# Mutating a minibinder against a BspA family surface protein

The target was a bacterial BspA family leucine-rich repeat surface protein.

Target sequence: MKYKPQTKEELKKLVEDESIYLGDIDTSLITDMSILFYESLRKDFKGIEKWDTSNVKNMQNMFSNAVYFNHNIEKWNVSKVENMGAMFLRCLDFNQPLNDWNVSDVKDMSAMFALAESFNMPLNKWNTCNVFDMRAMFNMALNFN

Starting minibinder sequence: QKYSDYQKELMEELKKFIFEHGLIESIDYDLEALSGEELIDFIYSNAYKAQKRGDDDTAMEVLNFLTDMMA

Here is the predicted structure of the unmutated complex.
């Protein structure tokens, strides 16, 4: 791997440069991936499936409004993640399996799939016993009235 | 479009927050006049401004308003 960012800011700069292959990034030191691809117009996420997410605690809004994101991330180790709030909010194309994720440490799933119009995968294996906030997790209404 | 009293309170807090953090130059915005989609875009656009200047904490606080309004 060509890159080993030590901070979220270093990782953010690498992902903003679309000439960098995501699979060349060693993410093992990163604990916070919140808002990393927020509003990203990126269409090619090849290599992101190789990311080491085993030390990540926060994925809040990670792909919020990443309207083209639809890459398989089912093999990610999310066992330490505590916050997935709005992680796929308004991910219009996203429809990948997530059922094998160990979400037992997650506390916040609010709006996680809100307006994710294509998402239709089973989540029946998820252990959500520690989740305190599931408000609007699958809300598909575009107006608030 | 009718928003709840809670959503209207959040709109006023949102305007104050983004003004105090220099993301808008005036609080003269009628957010209640926006459709839900326009409101979502307004919130996303301001969080993006904060993110572009390297202020992730402010960006996440702005996005939290959207999550709370949808709840």
């Amino acid at each position: 791997m060509k890159y080993k960012p030590q901070t979220k800011e270093e990782l953010k700069k690498l992902v903003e440069d679309e000439s960098i292959y995501l699979g060349d990034i060693d993410t093992s030191l990163i604990t916070d991936m919140s808002i990393l691809f927020y509003e990203s117009l990126r269409k090619d996420f090849k290599g992101i499936e190789k990311w080491d997410t085993s030390n990540v605690k926060n994925m809040q809004n990670m792909f919020s409004n990443a309207v083209y994101f639809n890459h398989n991330i089912e093999k990610w180790n999310v066992s330490k993640v505590e916050n997935m709030g709005a992680m796929f909010l308004r991910c219009l194309d996203f429809n990948q399996p997530l059922n094998d994720w160990n979400v037992s440490d997650v506390k916040d799933m609010s709006a996680m799939f809100a307006l994710a119009e294509s998402f239709n995968m089973p989540l029946n294996k998820w252990n959500t016993c520690n989740v305190f906030d599931m408000r609007a997790m699958f809300n598909m209404a575009l107006n608030f009235n | 479009q009718k928003y709840s009293d809670y959503q209207k309170e959040l709109m006023e807090e949102l305007k104050k927050f983004i003004f105090e953090h220099g993301l808008i130059e005036s609080i003269d915005y009628d957010l209640e006049a926006l459709s839900g989609e326009e409101l979502i875009d307004f919130i996303y656009s301001n969080a993006y401004k904060a993110q572009k200047r390297g202020d992730d904490d402010t960006a996440m606080e702005v996005l939290n308003f959207l999550t709370d309004m949808m709840a």

All structures and effects on binding described here came from computational prediction, and none was measured in a laboratory.

1. The first round introduced D41L and L66S into the binder. Asp41, on helix 2, had formed a salt bridge with target Arg90, and Leu66, on helix 3, had rested against target Leu89. Predicted binding was far weaker, so the starting design remained the running best. The variant had no reliable placement on the target, perhaps because a charge pair and a hydrophobic contact were removed together.

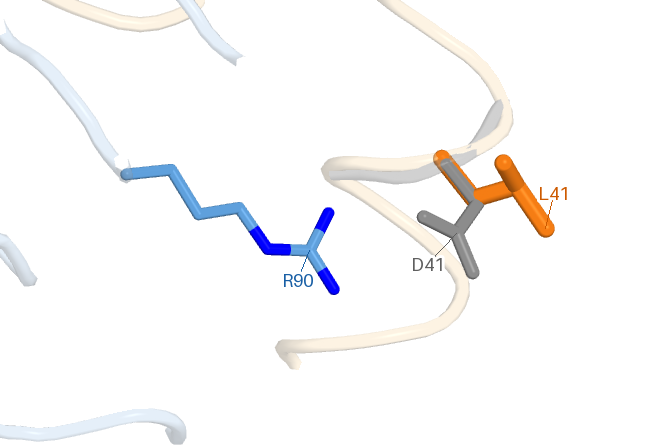
D41L overlaid on the earlier design's pose near target Arg90, with the old side chain gray, the new one orange and target residues blue. Dashes in these pictures mark polar contacts in a single prediction; some don't hold up in repeat predictions, and the text doesn't count them.

2. Next came Y44F and M60L. Tyr44, on helix 2, had contacted target Tyr38, Glu39 and Asn65 and hydrogen-bonded to Ser64, while Met60, on helix 3, had covered target Ser34 and Ile35. The pair was predicted to strengthen binding greatly and was carried forward. Phe44 kept a backbone hydrogen bond to target Tyr38 and exchanged Glu39 and Ser64 for Leu89 and Arg90; Leu60 added target Gln60. Without its hydroxyl, the ring may have settled better against nonpolar atoms, although either mutation could have supplied the gain.

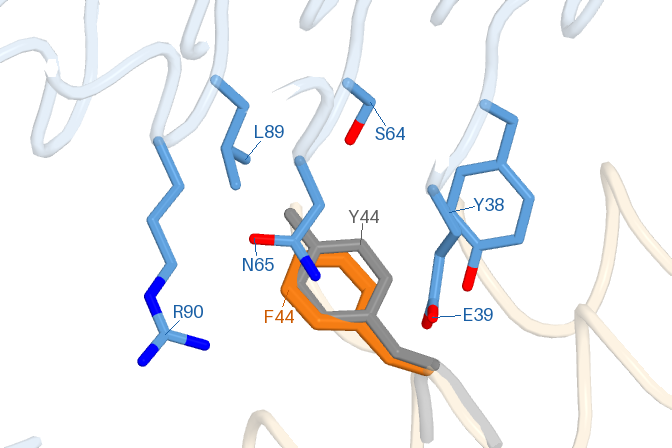
Y44F among target Tyr38, Glu39, Ser64, Asn65, Leu89 and Arg90.

3. This round combined K2R, T67V and M70L. Lys2 had grazed target Asn145; on helix 3, Thr67 had touched target Ser110, and Met70 had lain against target Ala114, Leu115 and Phe144. The set was computed to be favorable and became the running best. Val67 met target Ala111, Arg2 stayed peripheral, and Leu70 lost the methionine's packing but retained a backbone hydrogen bond to target Asn139. A methyl replacing the threonine hydroxyl plausibly suited the alanine, but this was not tested alone.

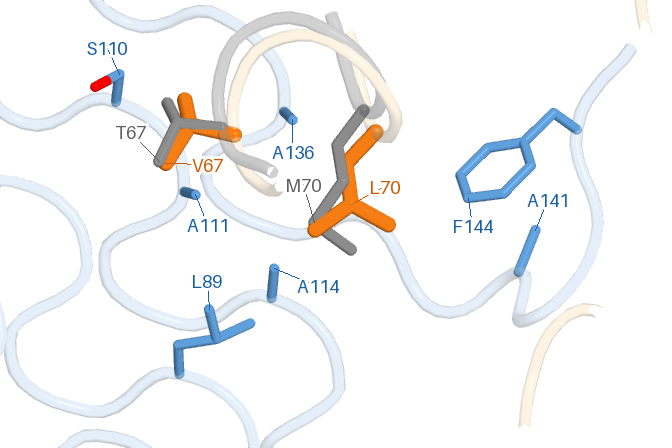
M70L and T67V with target Ser110, Ala111, Ala114 and Phe144.

4. F44L and L63V changed two neighbors of target Tyr38. Phe44 had also reached target Asn65, Leu89 and Arg90, and Leu63, on helix 3, had touched target Asn61. Predicted binding was much weaker than for the running best. Leu44 fell short of target Arg90, and binder Gln51 lost its hydrogen bond to the target's Ile35 backbone, while Val63 kept the same partners. The smaller side chains probably fitted less snugly around the tyrosine.

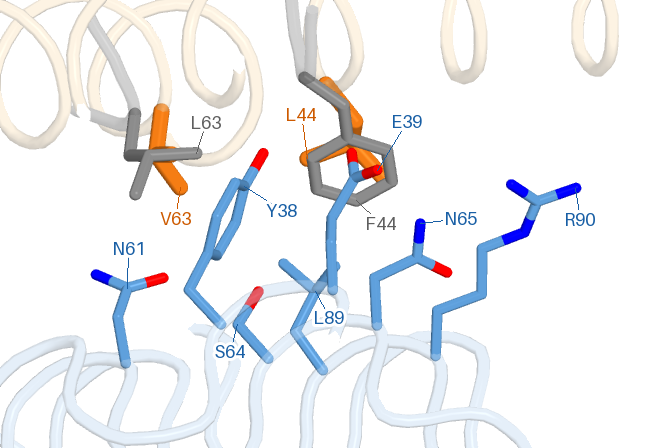
F44L and L63V with target Tyr38, Asn61, Asn65, Leu89 and Arg90.

5. I40V, S45E and K52L all fell on helix 2. Ile40 had contacted target Leu142, Ser45 had skimmed target Tyr38 and Glu39, and Lys52 had paired with target Glu16. These mutations were computed to be unfavorable and were dropped. Val40 shifted to target Leu115, Leu52 found no lasting partner, and Glu45 sat near target Glu39. Losing a salt bridge while bringing two acids together may explain the cost.

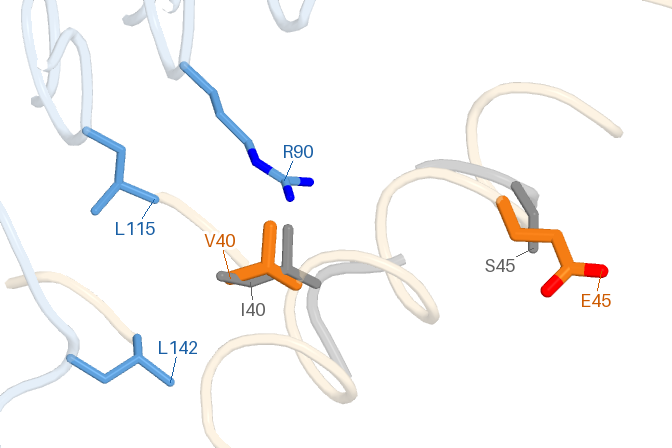
I40V and S45E, shown with target Arg90, Leu115 and Leu142.

6. F44L appeared again, now with Q7D and M69F. Phe44 had spanned target Tyr38 to Arg90; Gln7, on helix 1, had leaned on target Phe144, which binder Met69 only brushed. The combination was predicted to weaken binding sharply and was discarded. Leu44 held only target Tyr38, neither Asp7 nor Phe69 made steady contact, and binder Tyr3 left target Phe144. Thinner packing at both patches was the likely cause.

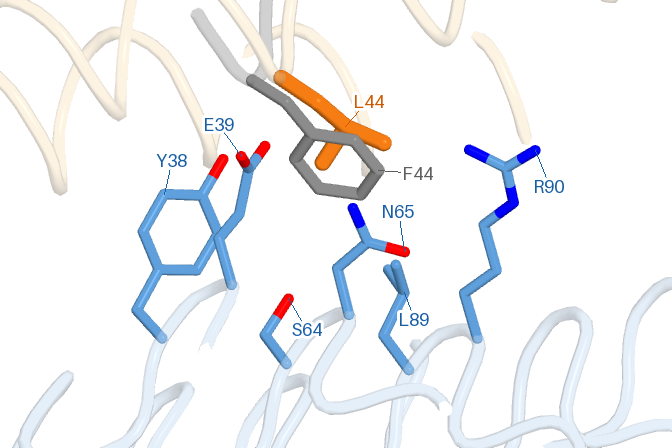
F44L beside target Tyr38, Asn65, Leu89 and Arg90.

7. Y29V altered a loop residue with no stable target contact, and Y48G removed a helix 2 ring that had lain against target Tyr38 and Glu39. Predicted binding was stronger, and both mutations entered the running best. Gly48 scarcely reached those residues, and binder Ile40 gained target Leu115. Binder Gln51 and Lys52 lost their polar links to target Ile35 and Glu16, respectively. These contacts did not readily explain the gain.

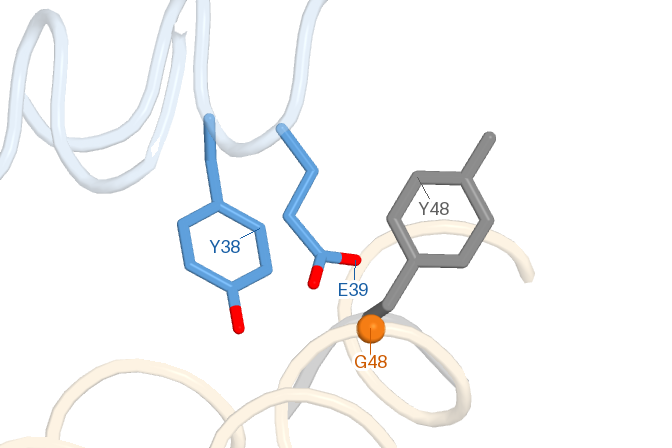
Y48G next to target Tyr38 and Glu39.

8. L63G and L66Q replaced two helix 3 leucines, the first against target Tyr38 and Asn61, the second against target Leu89. The change was computed to be highly unfavorable, and the leucines stayed. No dependable bound arrangement emerged. Stripping hydrophobic surface from this face probably mattered, and glycine may also have loosened the helix.

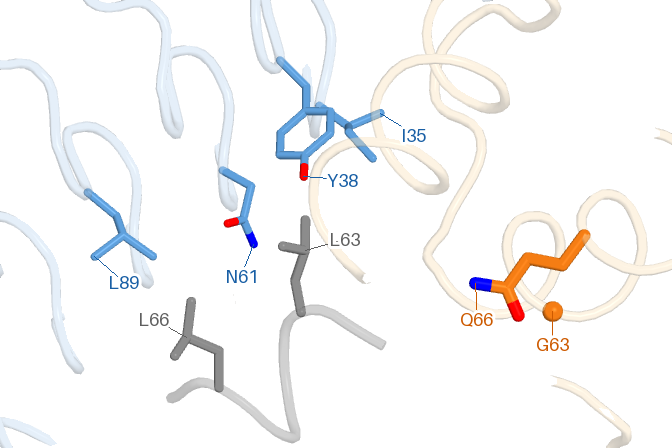
L63G and L66Q overlaid on the earlier pose, with target Ile35, Tyr38, Asn61 and Leu89.

9. R2T and I43W involved residues in only glancing contact, Arg2 with target Asn145 and Ile43, on helix 2, with target Tyr38. Together they were predicted to weaken binding, leaving the running best unchanged. Both new residues remained marginal, but binder Ile40, Asp41 and Leu66 lost target Leu115, Arg90 and Leu89, respectively. The bulky tryptophan may have nudged the helices out of position.

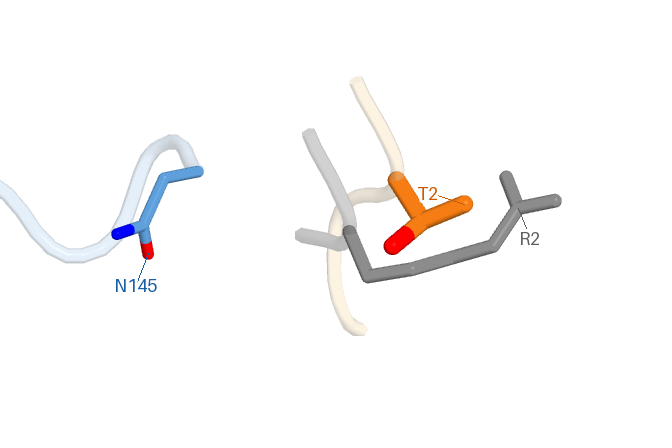
R2T near target Asn145.

10. Q7Y was paired with F44I. Gln7 by then had no regular target partner, whereas Phe44 still lay against target Tyr38, Asn65, Leu89 and Arg90. Predicted binding came out far weaker, and neither mutation was kept. Tyr7 stayed unengaged. Ile44 preserved the backbone hydrogen bond but packed only against target Glu39 and Asn65, suggesting that a branched aliphatic side chain could not cover the same surface as a ring.

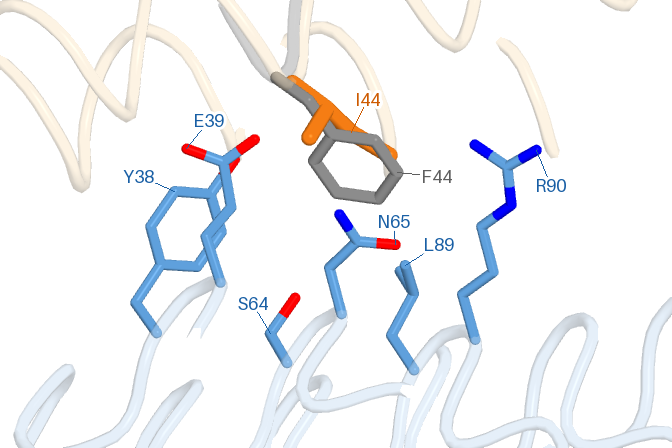
F44I among target Tyr38, Glu39, Asn65, Leu89 and Arg90.

11. R2L and V67N followed. Arg2 had sat at the edge of target Asn145, and Val67 had nestled against target Ser110 and Ala111. This pair was computed to be strongly unfavorable and was set aside. The binder could not be placed with confidence. Burying asparagine's polar amide without good hydrogen-bond partners would be costly, though a contribution from Leu2 could not be excluded.

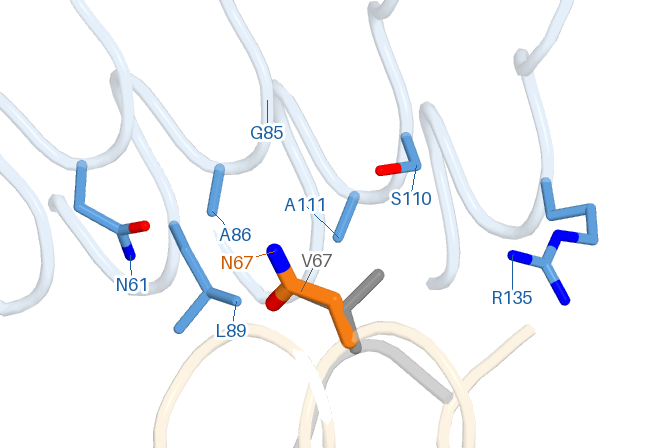
V67N with target Ala86, Leu89, Ser110 and Ala111.

12. Q51V and N64R came together. Gln51, on helix 2, had contacted target Ile35 and Tyr38, and Asn64, on helix 3, had hydrogen-bonded to target Gln60. The mutations were predicted to strengthen binding and joined the running best. Val51 offered the same partners a fully nonpolar surface. Arg64 formed salt bridges with target Asp108 and Asp133 and a hydrogen bond with Ser110, despite approaching the target's like-charged Arg135. Either the hydrophobic fit or the charge pairing could have helped.

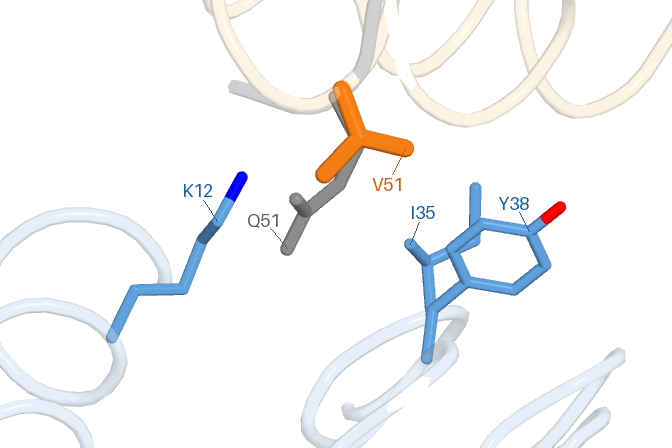
Q51V beside target Lys12, Ile35 and Tyr38.

13. Y3Q and R64G removed the N-terminal loop's ring from target Phe144 and the arginine from target Asp108, Ser110 and Asp133. Predicted binding was essentially unchanged, and the running best stood. Gln3 only brushed target Asn143 and Asn145, and Gly64 had no persistent contact. Unless the mutations offset each other, the salt bridges contributed little, hinting that Val51 mattered more in the previous round.

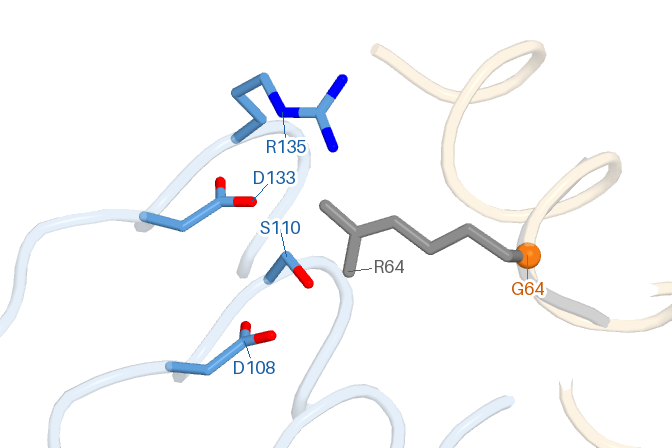
R64G with target Asp108, Ser110, Asp133 and Arg135.

14. D56W and L66M both lay on helix 3. Asp56 had bridged target Lys8 and Lys12 and touched Ile35, while Leu66 had met target Leu89. Binding was predicted to weaken greatly, so the variant was dropped. It had no trustworthy docked position. Tryptophan could not replace an acid between two lysines and may have crowded them, although the more flexible methionine might have shared responsibility.

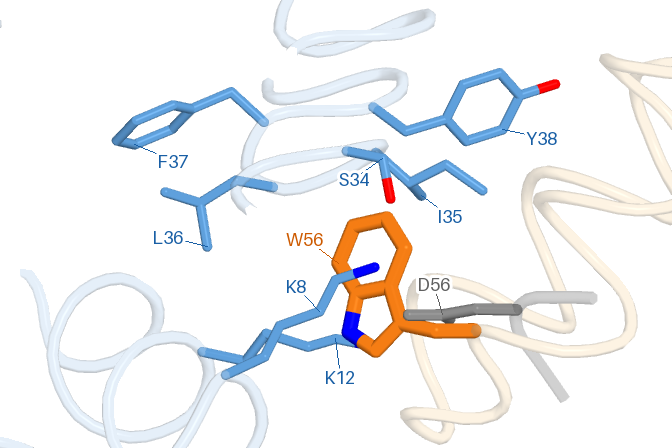
D56W overlaid on the earlier pose, with target Lys8, Lys12 and Ile35.

15. This round brought G36P, F44G and L60D. Gly36, on helix 2, had grazed target Leu142; Phe44 had covered target Tyr38, Asn65, Leu89 and Arg90; and Leu60 had contacted target Ile35, Gln60 and Asn61. The trio was computed to be very unfavorable and was not retained. No convincing complex was predicted. Losing the ring, burying a charge and constraining the backbone with proline were all plausible causes.

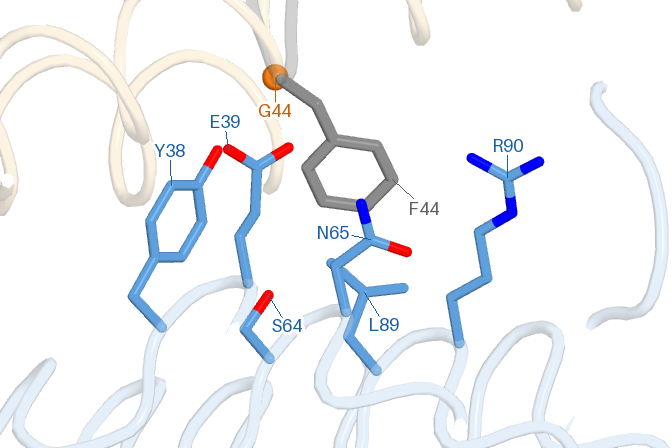
F44G overlaid on the earlier pose, with target Tyr38, Asn65, Leu89 and Arg90.

16. S35V, V67F and D68N were made together. Ser35, in a loop, had lacked a steady partner, Val67 had fitted against target Ser110 and Ala111, and Asp68 had paired with target Arg135. Predicted binding was much weaker, and the running best held. Val35 remained unengaged, Phe67 kept only target Ala111, and Asn68 lost the salt bridge. Binder Arg64 also parted from target Ser110 and Asp133, so crowding by the ring may have compounded the loss of charge.

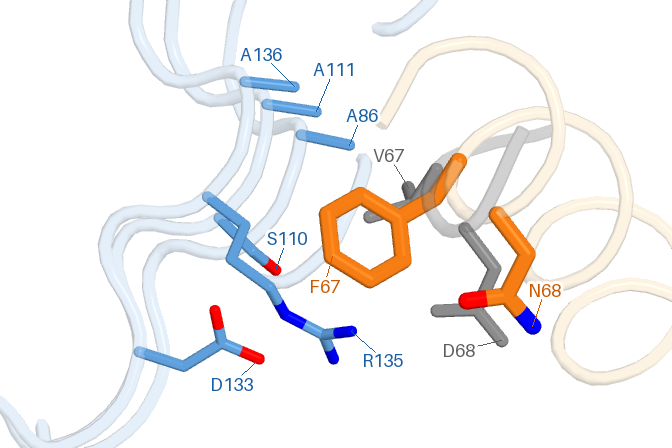
V67F and D68N with target Ser110, Ala111, Asp133 and Arg135.

The overall best design came from round 12 and carried K2R, Y29V, Y44F, Y48G, Q51V, M60L, N64R, T67V and M70L. Its interface was confidently modelled, and its predicted binding was far stronger than that of the starting design.

Final sequence: QRYSDYQKELMEELKKFIFEHGLIESIDVDLEALSGEELIDFIFSNAGKAVKRGDDDTALEVLRFLVDMLA

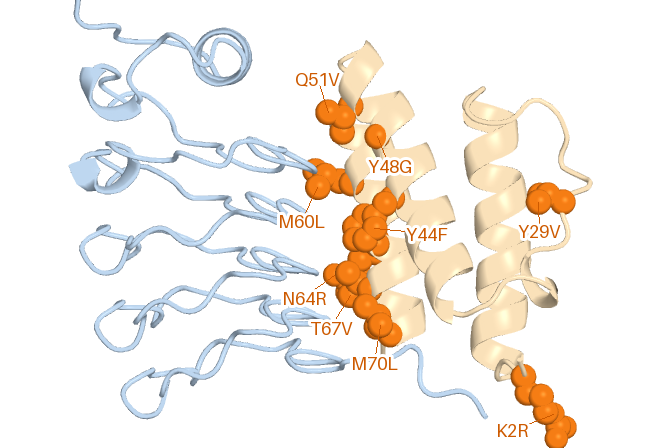
The final complex, with the target pale blue, the binder pale orange and side chains that differ from the start as orange spheres.

The predictions favored a hydrophobic face on binder helices 2 and 3, covering target Ile35, Tyr38 and Leu89. At its center they preferred phenylalanine at binder position 44, accompanied by leucines at 60, 63 and 66 and valine at 51, with another compact valine at 67 against target Ser110 and Ala111. Around that face, the favored designs matched the target's positive charges with acids: binder Asp41 to target Arg90, Asp56 to Lys8 and Lys12, and Asp68 to Arg135. Binder Tyr48 appeared dispensable, as did Tyr3 and Arg64.

The predictions argued against a nonaromatic residue at binder position 44, smaller or polar replacements for the central leucines, an amide or a large ring at 67, and loss of those acids. Because every round combined mutations, each preference remained an inference from the overall pattern.